The starting design was a 112-residue nanobody with no settled place on its target, a hemerythrin family protein: modelling could not say with confidence how the two fitted together. Every structure and outcome here was computed rather than measured, so better and worse refer to predicted binding.

Target sequence: MGDNSDTGDTTLISWDETDNLNVGEMDSQHQRLFALVNNLHQAMASPHGIDAVSRALEELVDFTRIHFATEEALMTRYAYPDYAKHREEHQVLLQDVGQLLQRFHDGDVLISFAIELDLEAWALRHIEVSDKPLATFLNTKGVF

Starting nanobody: EVQLVESGGGLVQAGGSLRLSCVASGITVSESVLAWYRQPPGNERDWVATIYRRVTDYADSVKGRFTVSRDNAKNTLYLQMNSLEPEDTATYYCWDLDNQIWGQGTLVTVSS

In silico complex, binder last:
Amino acid sequence: MGDNSDTGDTTLISWDETDNLNVGEMDSQHQRLFALVNNLHQAMASPHGIDAVSRALEELVDFTRIHFATEEALMTRYAYPDYAKHREEHQVLLQDVGQLLQRFHDGDVLISFAIELDLEAWALRHIEVSDKPLATFLNTKGVF
Amino acid sequence: EVQLVESGGGLVQAGGSLRLSCVASGITVSESVLAWYRQPPGNERDWVATIYRRVTDYADSVKGRFTVSRDNAKNTLYLQMNSLEPEDTATYYCWDLDNQIWGQGTLVTVSS
């Protein structure tokens, strides 16, 4: 599968060390999330058809659930004060990408390719607004 | 009511293998985000692995040695642990995201 992106010329989101939040589990999963978003972006730009987009989108949705599960376990374990607000944001973000998946399966998204979730904003907004404060809190608890 | 019951822990020599089980009731494991965590003696709970549908993720310390899987007919989550090291000694817990429920844990002791 040519999803290793050796060329690197169609990357929507570039991860680098300034994106680190200094919590290893979160940083590792954020890197994987960025790779999955880039994979979906490349599949949507490809003339090779519906199966590649379907697989990339399903992987993104499934991993997003895994990533949010990790964060919610950390928040619960360390009694994060903003847990309810952060979890609510997880639910909104899951709904965004889930609706994209549903519209794709209904045939709506492929009709124009111009109708898509802003994948860059979707991924980066959560990290900057919600994950960065969580990571800072976790660092105060000795979690790196 | 949701319940998770871990089993399969025990004493094993370094380099050995164990398979842990987490039997679920009140949820359907094939539709759930489920994870394994572990708590080494005197330490905090650490994430080990998560599974949802066809996607898995693993902590770096266990990649290549541990495999999470499930048996939908038995409504059971598994953790296959190979090439065990003394550092893997911990109480292992399964966890359900949607209900935020932990199991009671099963102790794994790896002797050198």

Each variant was compared with its parent, the best design up to that point. All mutations were in the nanobody, and numbering runs sequentially along each chain, without an antibody scheme.

## Variant 1: Arg54

Predicted affinity with threonine in place of Arg54, in the CDR2 loop, turned out far higher. The nanobody now settled onto the target, although Thr54 made no lasting contact. Removing a long, charged side chain may have cleared an obstacle, but no contact showed this. The variant became the parent.

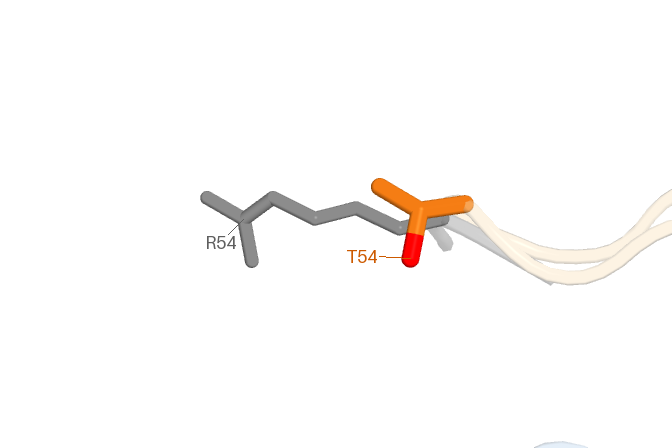
Threonine in place of Arg54, with no target residue near enough to draw; close-ups show old side chains in gray, new ones in orange and target residues in blue. Dashes in these pictures mark polar contacts in a single prediction; a bond that most other predictions lack is treated as absent in the text.

## Variant 2: Val55

For binding, glycine in place of Val55 in CDR2 was predicted to be highly detrimental. Valine had rested against the target's Glu59, Asp62, Phe63 and Ile66; with glycine, no reliable placement emerged. Losing the side chain probably removed packing and loosened the loop.

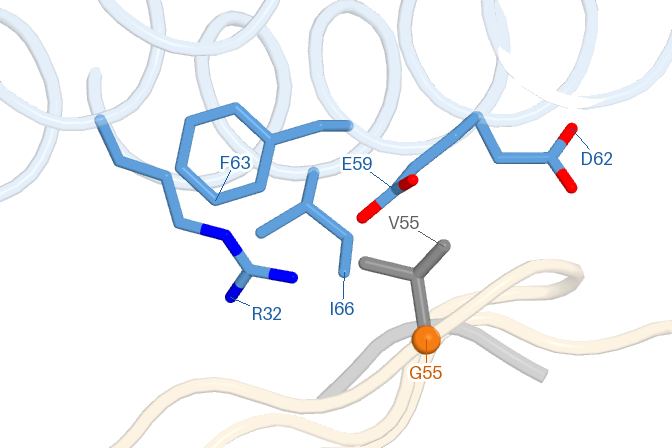
Glycine in place of Val55, overlaid on the parent's pose beside target Arg32, Glu59, Asp62, Phe63 and Ile66.

## Variant 3: Thr28 and Val55

With aspartate in place of Thr28 in CDR1 and alanine in place of Val55, the model expected binding to rise. Position 28 had no stable contact before or after, while alanine retained just the target's Asp62 and Ile66. The contacts did not explain the gain, and neither mutation could be credited alone. Both were carried forward.

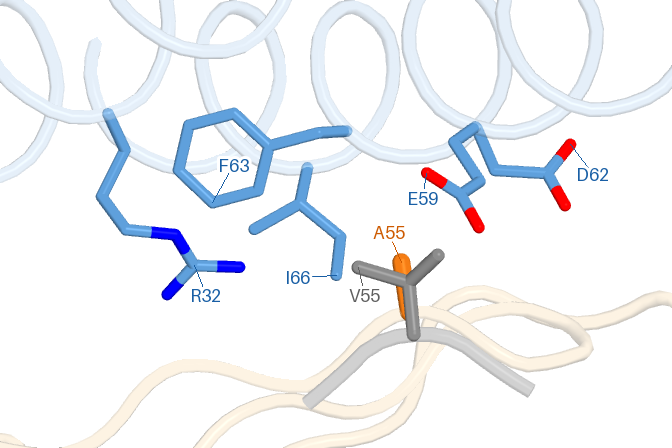
Alanine in place of Val55, with target Arg32, Glu59, Asp62, Phe63 and Ile66.

## Variant 4: Arg53

Computed affinity with asparagine in place of Arg53, in CDR2, came out far lower. Arginine had lain against the target's Asp62 and formed a salt bridge with it. Short, neutral asparagine could offer no matching charge, a likely reason the nanobody lost its defined position.

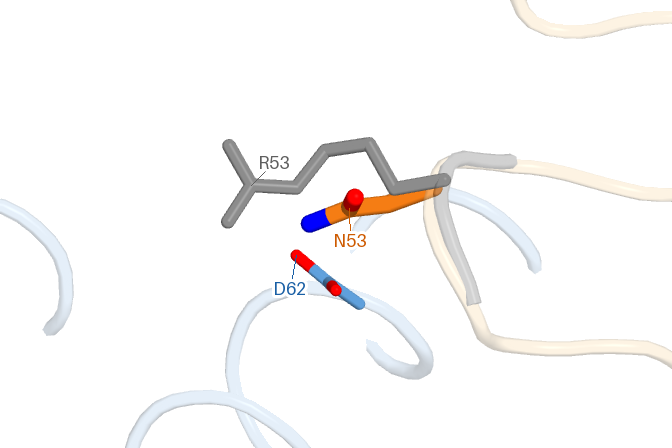
Asparagine in place of Arg53, overlaid on the parent's pose beside target Asp62.

## Variant 5: Ile51 and Ala55

Alanine in place of Ile51 and serine in place of Ala55, both in CDR2, were together predicted to be very harmful. Position 51 grazed the target's Ile66 either way. Serine kept contact with target Asp62 but lost Ile66, perhaps because a hydroxyl suited that hydrophobic neighbour poorly, though either mutation could have contributed.

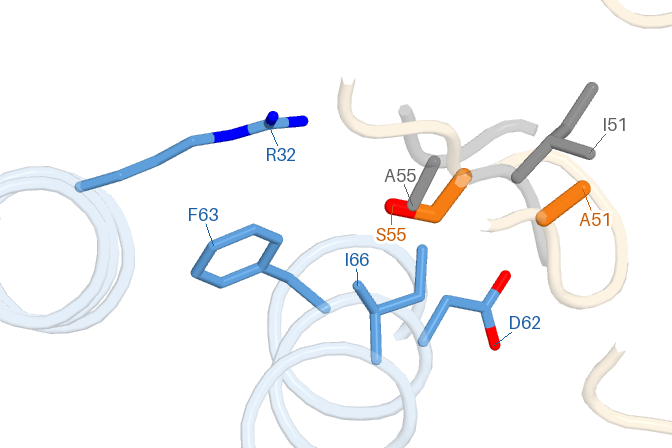
Alanine in place of Ile51 and serine in place of Ala55, with target Arg32, Asp62, Phe63 and Ile66.

## Variant 6: Ala55

For leucine in place of Ala55, the model expected binding to fall sharply. Alanine had fitted against the target's Asp62 and Ile66, whereas the leucine variant found no convincing fit. The space apparently accommodated valine but not this longer side chain.

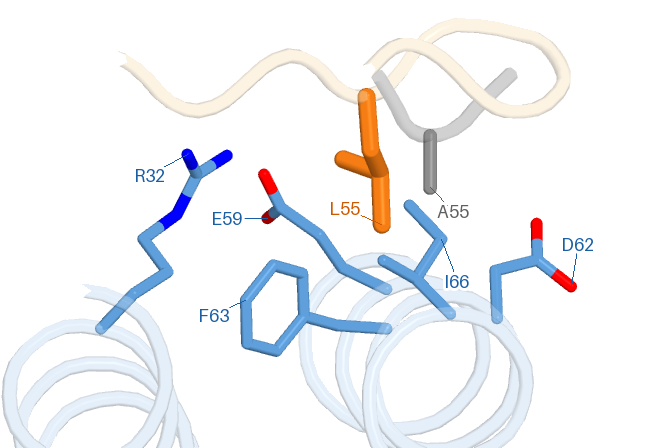
Leucine in place of Ala55, with target Arg32, Glu59, Asp62, Phe63 and Ile66.

## Variant 7: Trp95

Predicted affinity with arginine in place of Trp95, in CDR3, turned out higher. Tryptophan had pressed against the target's Ala73, which arginine only brushed, but the nanobody's Gln100 gained contact with target Thr76. Removing the bulky ring may have let the loop settle differently. This variant became the parent.

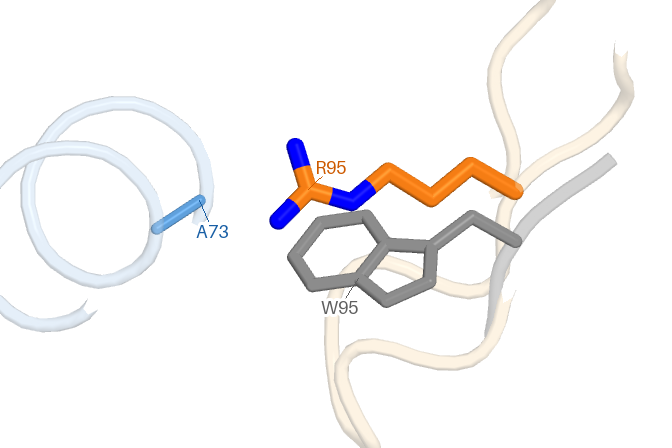
Arginine in place of Trp95, with target Ala73.

## Variant 8: Tyr52 and Leu97

For modelled binding, phenylalanine in place of Tyr52 in CDR2 plus alanine in place of Leu97 in CDR3 was strongly detrimental. Tyrosine had covered the target's Asp62, Arg65 and Ile66, and leucine its Ala69; neither replacement held a contact. The nanobody shifted, separating its Val33, Asp57 and Gln100 from target Ala69, Phe63 and Thr76, respectively. The missing hydroxyl, the missing bulk or both could have been responsible.

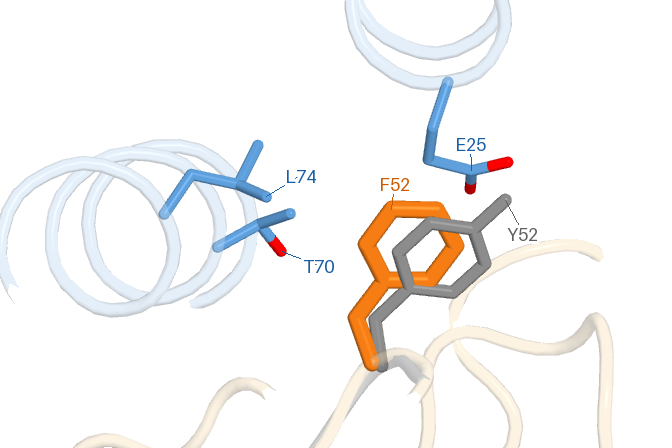
Phenylalanine in place of Tyr52, with the parent overlaid on the new pose near target Glu25, Thr70 and Leu74.

## Variant 9: Asp57

With tryptophan in place of Asp57 in CDR2, binding was expected to fall. Aspartate had hydrogen-bonded to the target's Gln29 and touched its Phe63. Tryptophan spread across target Ser28, Gln29, Arg32 and Phe63, but that hydrogen bond vanished, as did the backbone hydrogen bond linking nanobody Thr56 to Arg32. Broader packing seemingly could not repay those polar losses.

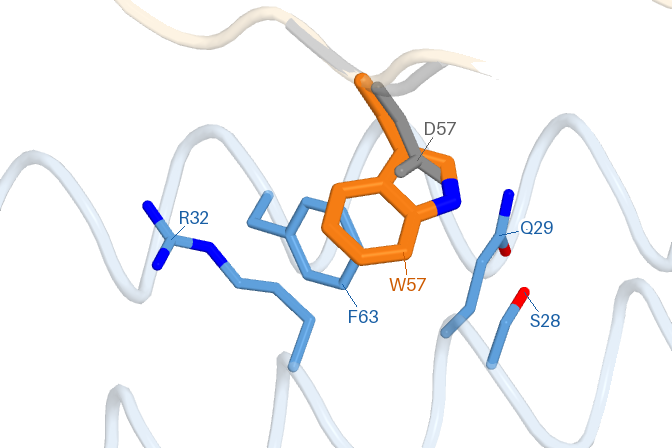
Tryptophan in place of Asp57, with target Ser28, Gln29, Arg32 and Phe63.

## Variant 10: Arg53

Computed affinity with asparagine in place of Arg53, now in the parent carrying Arg95, was again far lower. A complex with a salt bridge to target Asp62 gave way to an uncertain one, so the altered CDR3 evidently offered no rescue.

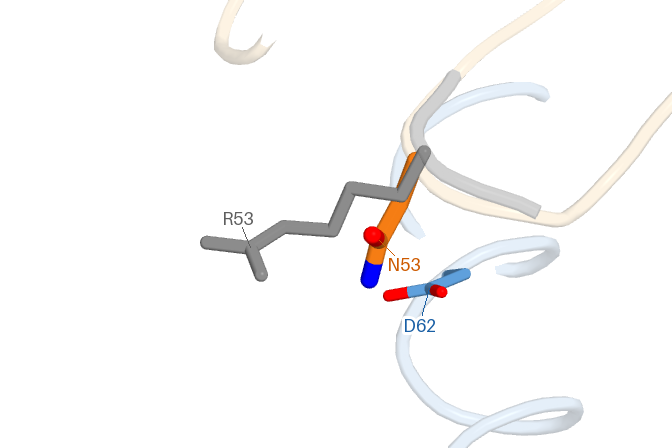
Asparagine in place of Arg53, superimposed on the parent's pose beside target Asp62.

## Variant 11: Arg53

For binding, lysine in place of Arg53 was predicted to be roughly neutral. Lysine still leaned on the target's Asp62, though without the salt bridge, and nanobody Gln100 left target Thr76. Set beside asparagine, this suggested that length and positive charge mattered more than the exact pairing. The parent kept arginine.

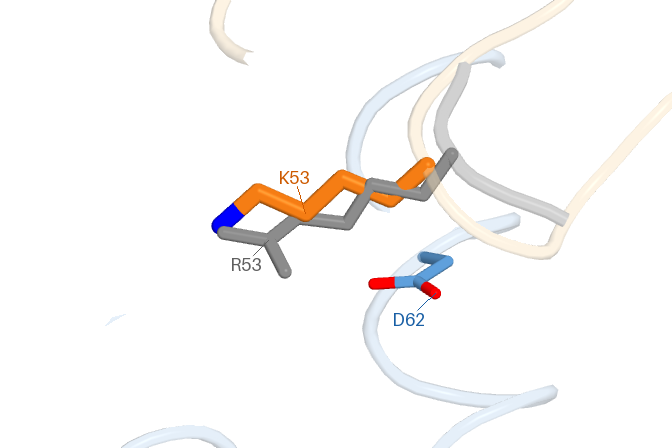
Lysine in place of Arg53, with target Asp62.

## Variant 12: Val33

For phenylalanine in place of Val33 in CDR1, the model expected binding to drop steeply. Valine had nestled against Arg65 and Ala69, a helical turn apart on the target. The variant had no dependable pose, probably because the ring crowded that helix.

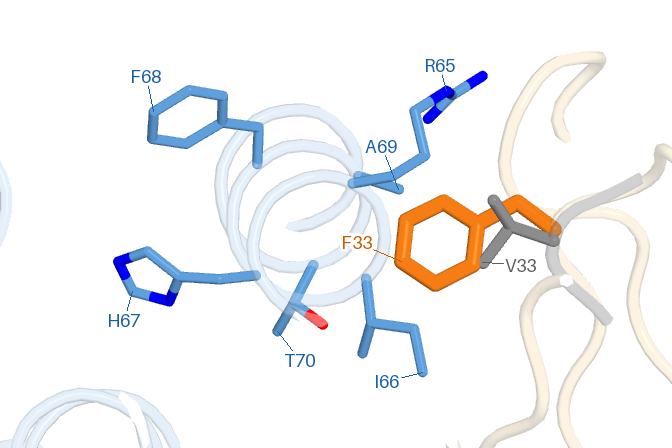
Phenylalanine in place of Val33, overlaid on the parent's pose beside target Arg65 through Thr70.

## Variant 13: Val33

Predicted affinity with alanine in place of Val33 turned out much lower. The nanobody could no longer be placed confidently. A lone methyl group was presumably too small to fill valine's space against target Arg65 and Ala69.

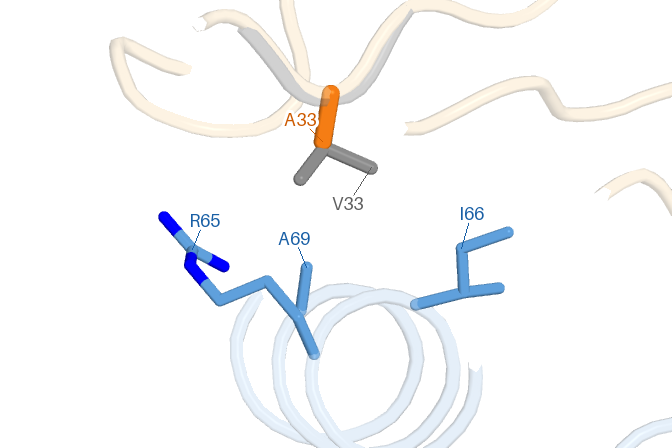
Alanine in place of Val33, overlaid on the parent's pose beside target Arg65, Ile66 and Ala69.

## Variant 14: Asp98

Asparagine in place of Asp98, in CDR3, was severely detrimental to predicted binding. Aspartate had formed a salt bridge with the target's Arg65; with asparagine, the whole arrangement became uncertain. Because the two side chains are nearly the same shape, the lost charge was the likeliest cause.

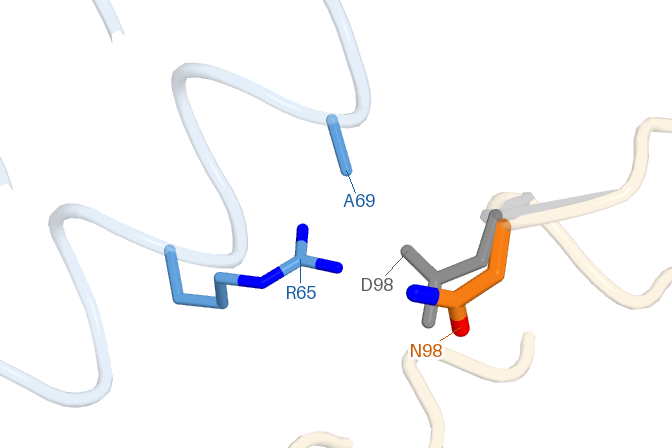
Asparagine in place of Asp98, overlaid on the parent's pose beside target Arg65 and Ala69.

## Variant 15: Tyr52

With threonine in place of Tyr52, the model expected a large fall in binding. No clear pose remained. Threonine also carries a hydroxyl, but probably lacked the reach and broad surface with which tyrosine had spanned target Asp62, Arg65 and Ile66.

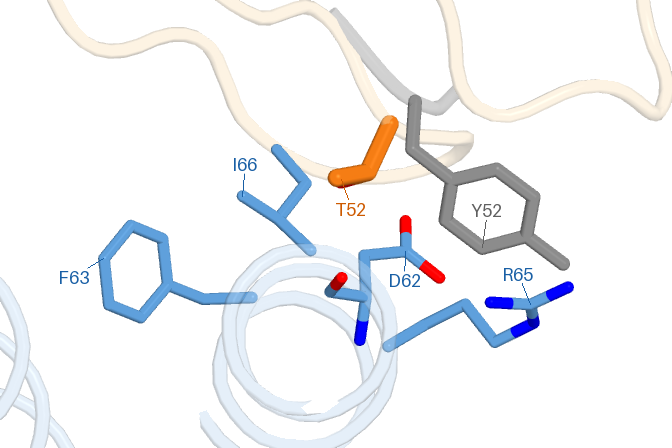
Threonine in place of Tyr52, overlaid on the parent's pose beside target Asp62, Phe63, Arg65 and Ile66.

## Variant 16: Val33

Modelled affinity with leucine in place of Val33 was about unchanged. Valine's packing against target Arg65 and Ala69 became glancing contact with those residues and Ile66. The nanobody's Thr54 gained a backbone hydrogen bond to target Asp62, while its Leu97 and Gln100 parted from Ala69 and Thr76. These changes may have balanced out, and the parent kept valine.

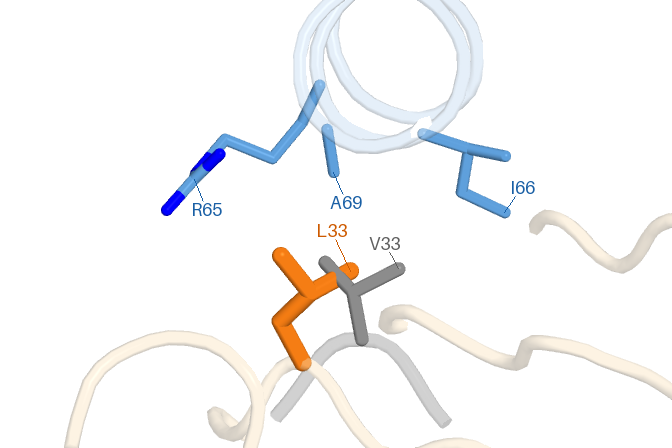
Leucine in place of Val33, with target Arg65, Ile66 and Ala69.

## Variant 17: Ala55

On its own, serine in place of Ala55 was predicted to be highly detrimental. Alanine sat against target Asp62 in this parent, whereas serine left the placement unresolved. Burying a hydroxyl without a good partner is costly, which could explain so large an effect from one added oxygen.

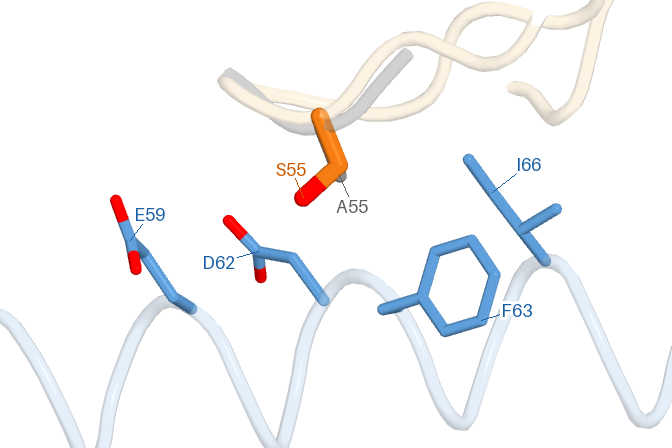
Serine in place of Ala55, overlaid on the parent's pose beside target Glu59, Asp62, Phe63 and Ile66.

## Variant 18: Thr50 and Ile51

For lysine in place of Thr50 and leucine in place of Ile51, both in CDR2, the model expected binding to fall heavily. Threonine had rested on the target's Ile66 and isoleucine had skimmed it; the variant gave no trustworthy pose. A long, charged lysine beside that hydrophobic residue was a plausible cause, but neither mutation was tested alone.

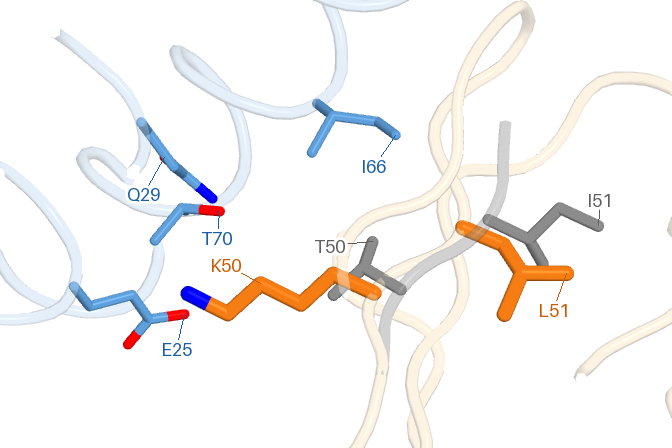
Lysine in place of Thr50 and leucine in place of Ile51, overlaid on the parent's pose beside target Glu25, Gln29, Ile66 and Thr70.

## What the predictions favored

The best design was variant 7: EVQLVESGGGLVQAGGSLRLSCVASGIDVSESVLAWYRQPPGNERDWVATIYRTATDYADSVKGRFTVSRDNAKNTLYLQMNSLEPEDTATYYCRDLDNQIWGQGTLVTVSS

It carried Asp28, Thr54, Ala55 and Arg95 and was predicted to bind far better than the start, meeting the target's helices in an interface modelled with moderate confidence.

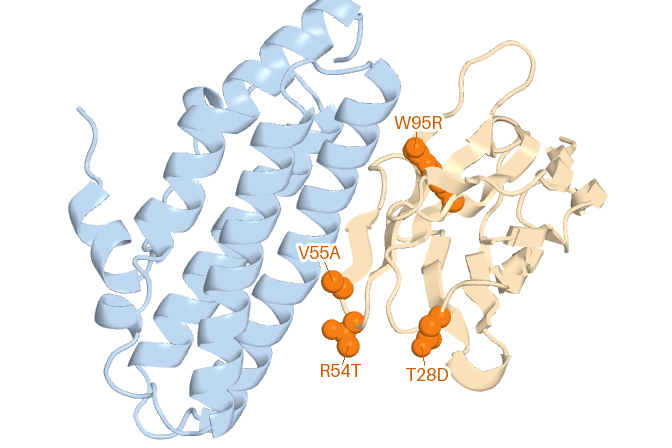
The final complex, with the target pale blue, the nanobody pale orange and side chains that differ from the start as orange spheres.

The predictions favored a close fit over the target's Asp62, Arg65, Ile66 and Ala69. On the nanobody, that meant tyrosine's broad ring at 52, a medium aliphatic side chain at 33 (valine or leucine) and a small nonpolar one at 55 (alanine or valine), with Thr50 and Leu97 packing alongside.

Around that core, they favored complementary polar groups: arginine or lysine at 53 facing target Asp62, aspartate at 98 facing Arg65, and hydrogen bonds from nanobody Asp57 and Thr56 to target Gln29 and Arg32. Framework Trp47 met target Glu25 but was never varied. Nanobody Gln100 hydrogen-bonded to target Thr76, although their packing could be lost at little predicted cost.

They disfavored neutral asparagine at 53 or 98, arginine at 54, tryptophan at 57 or 95, anything much larger or smaller than valine at 33, and glycine, serine or leucine at 55.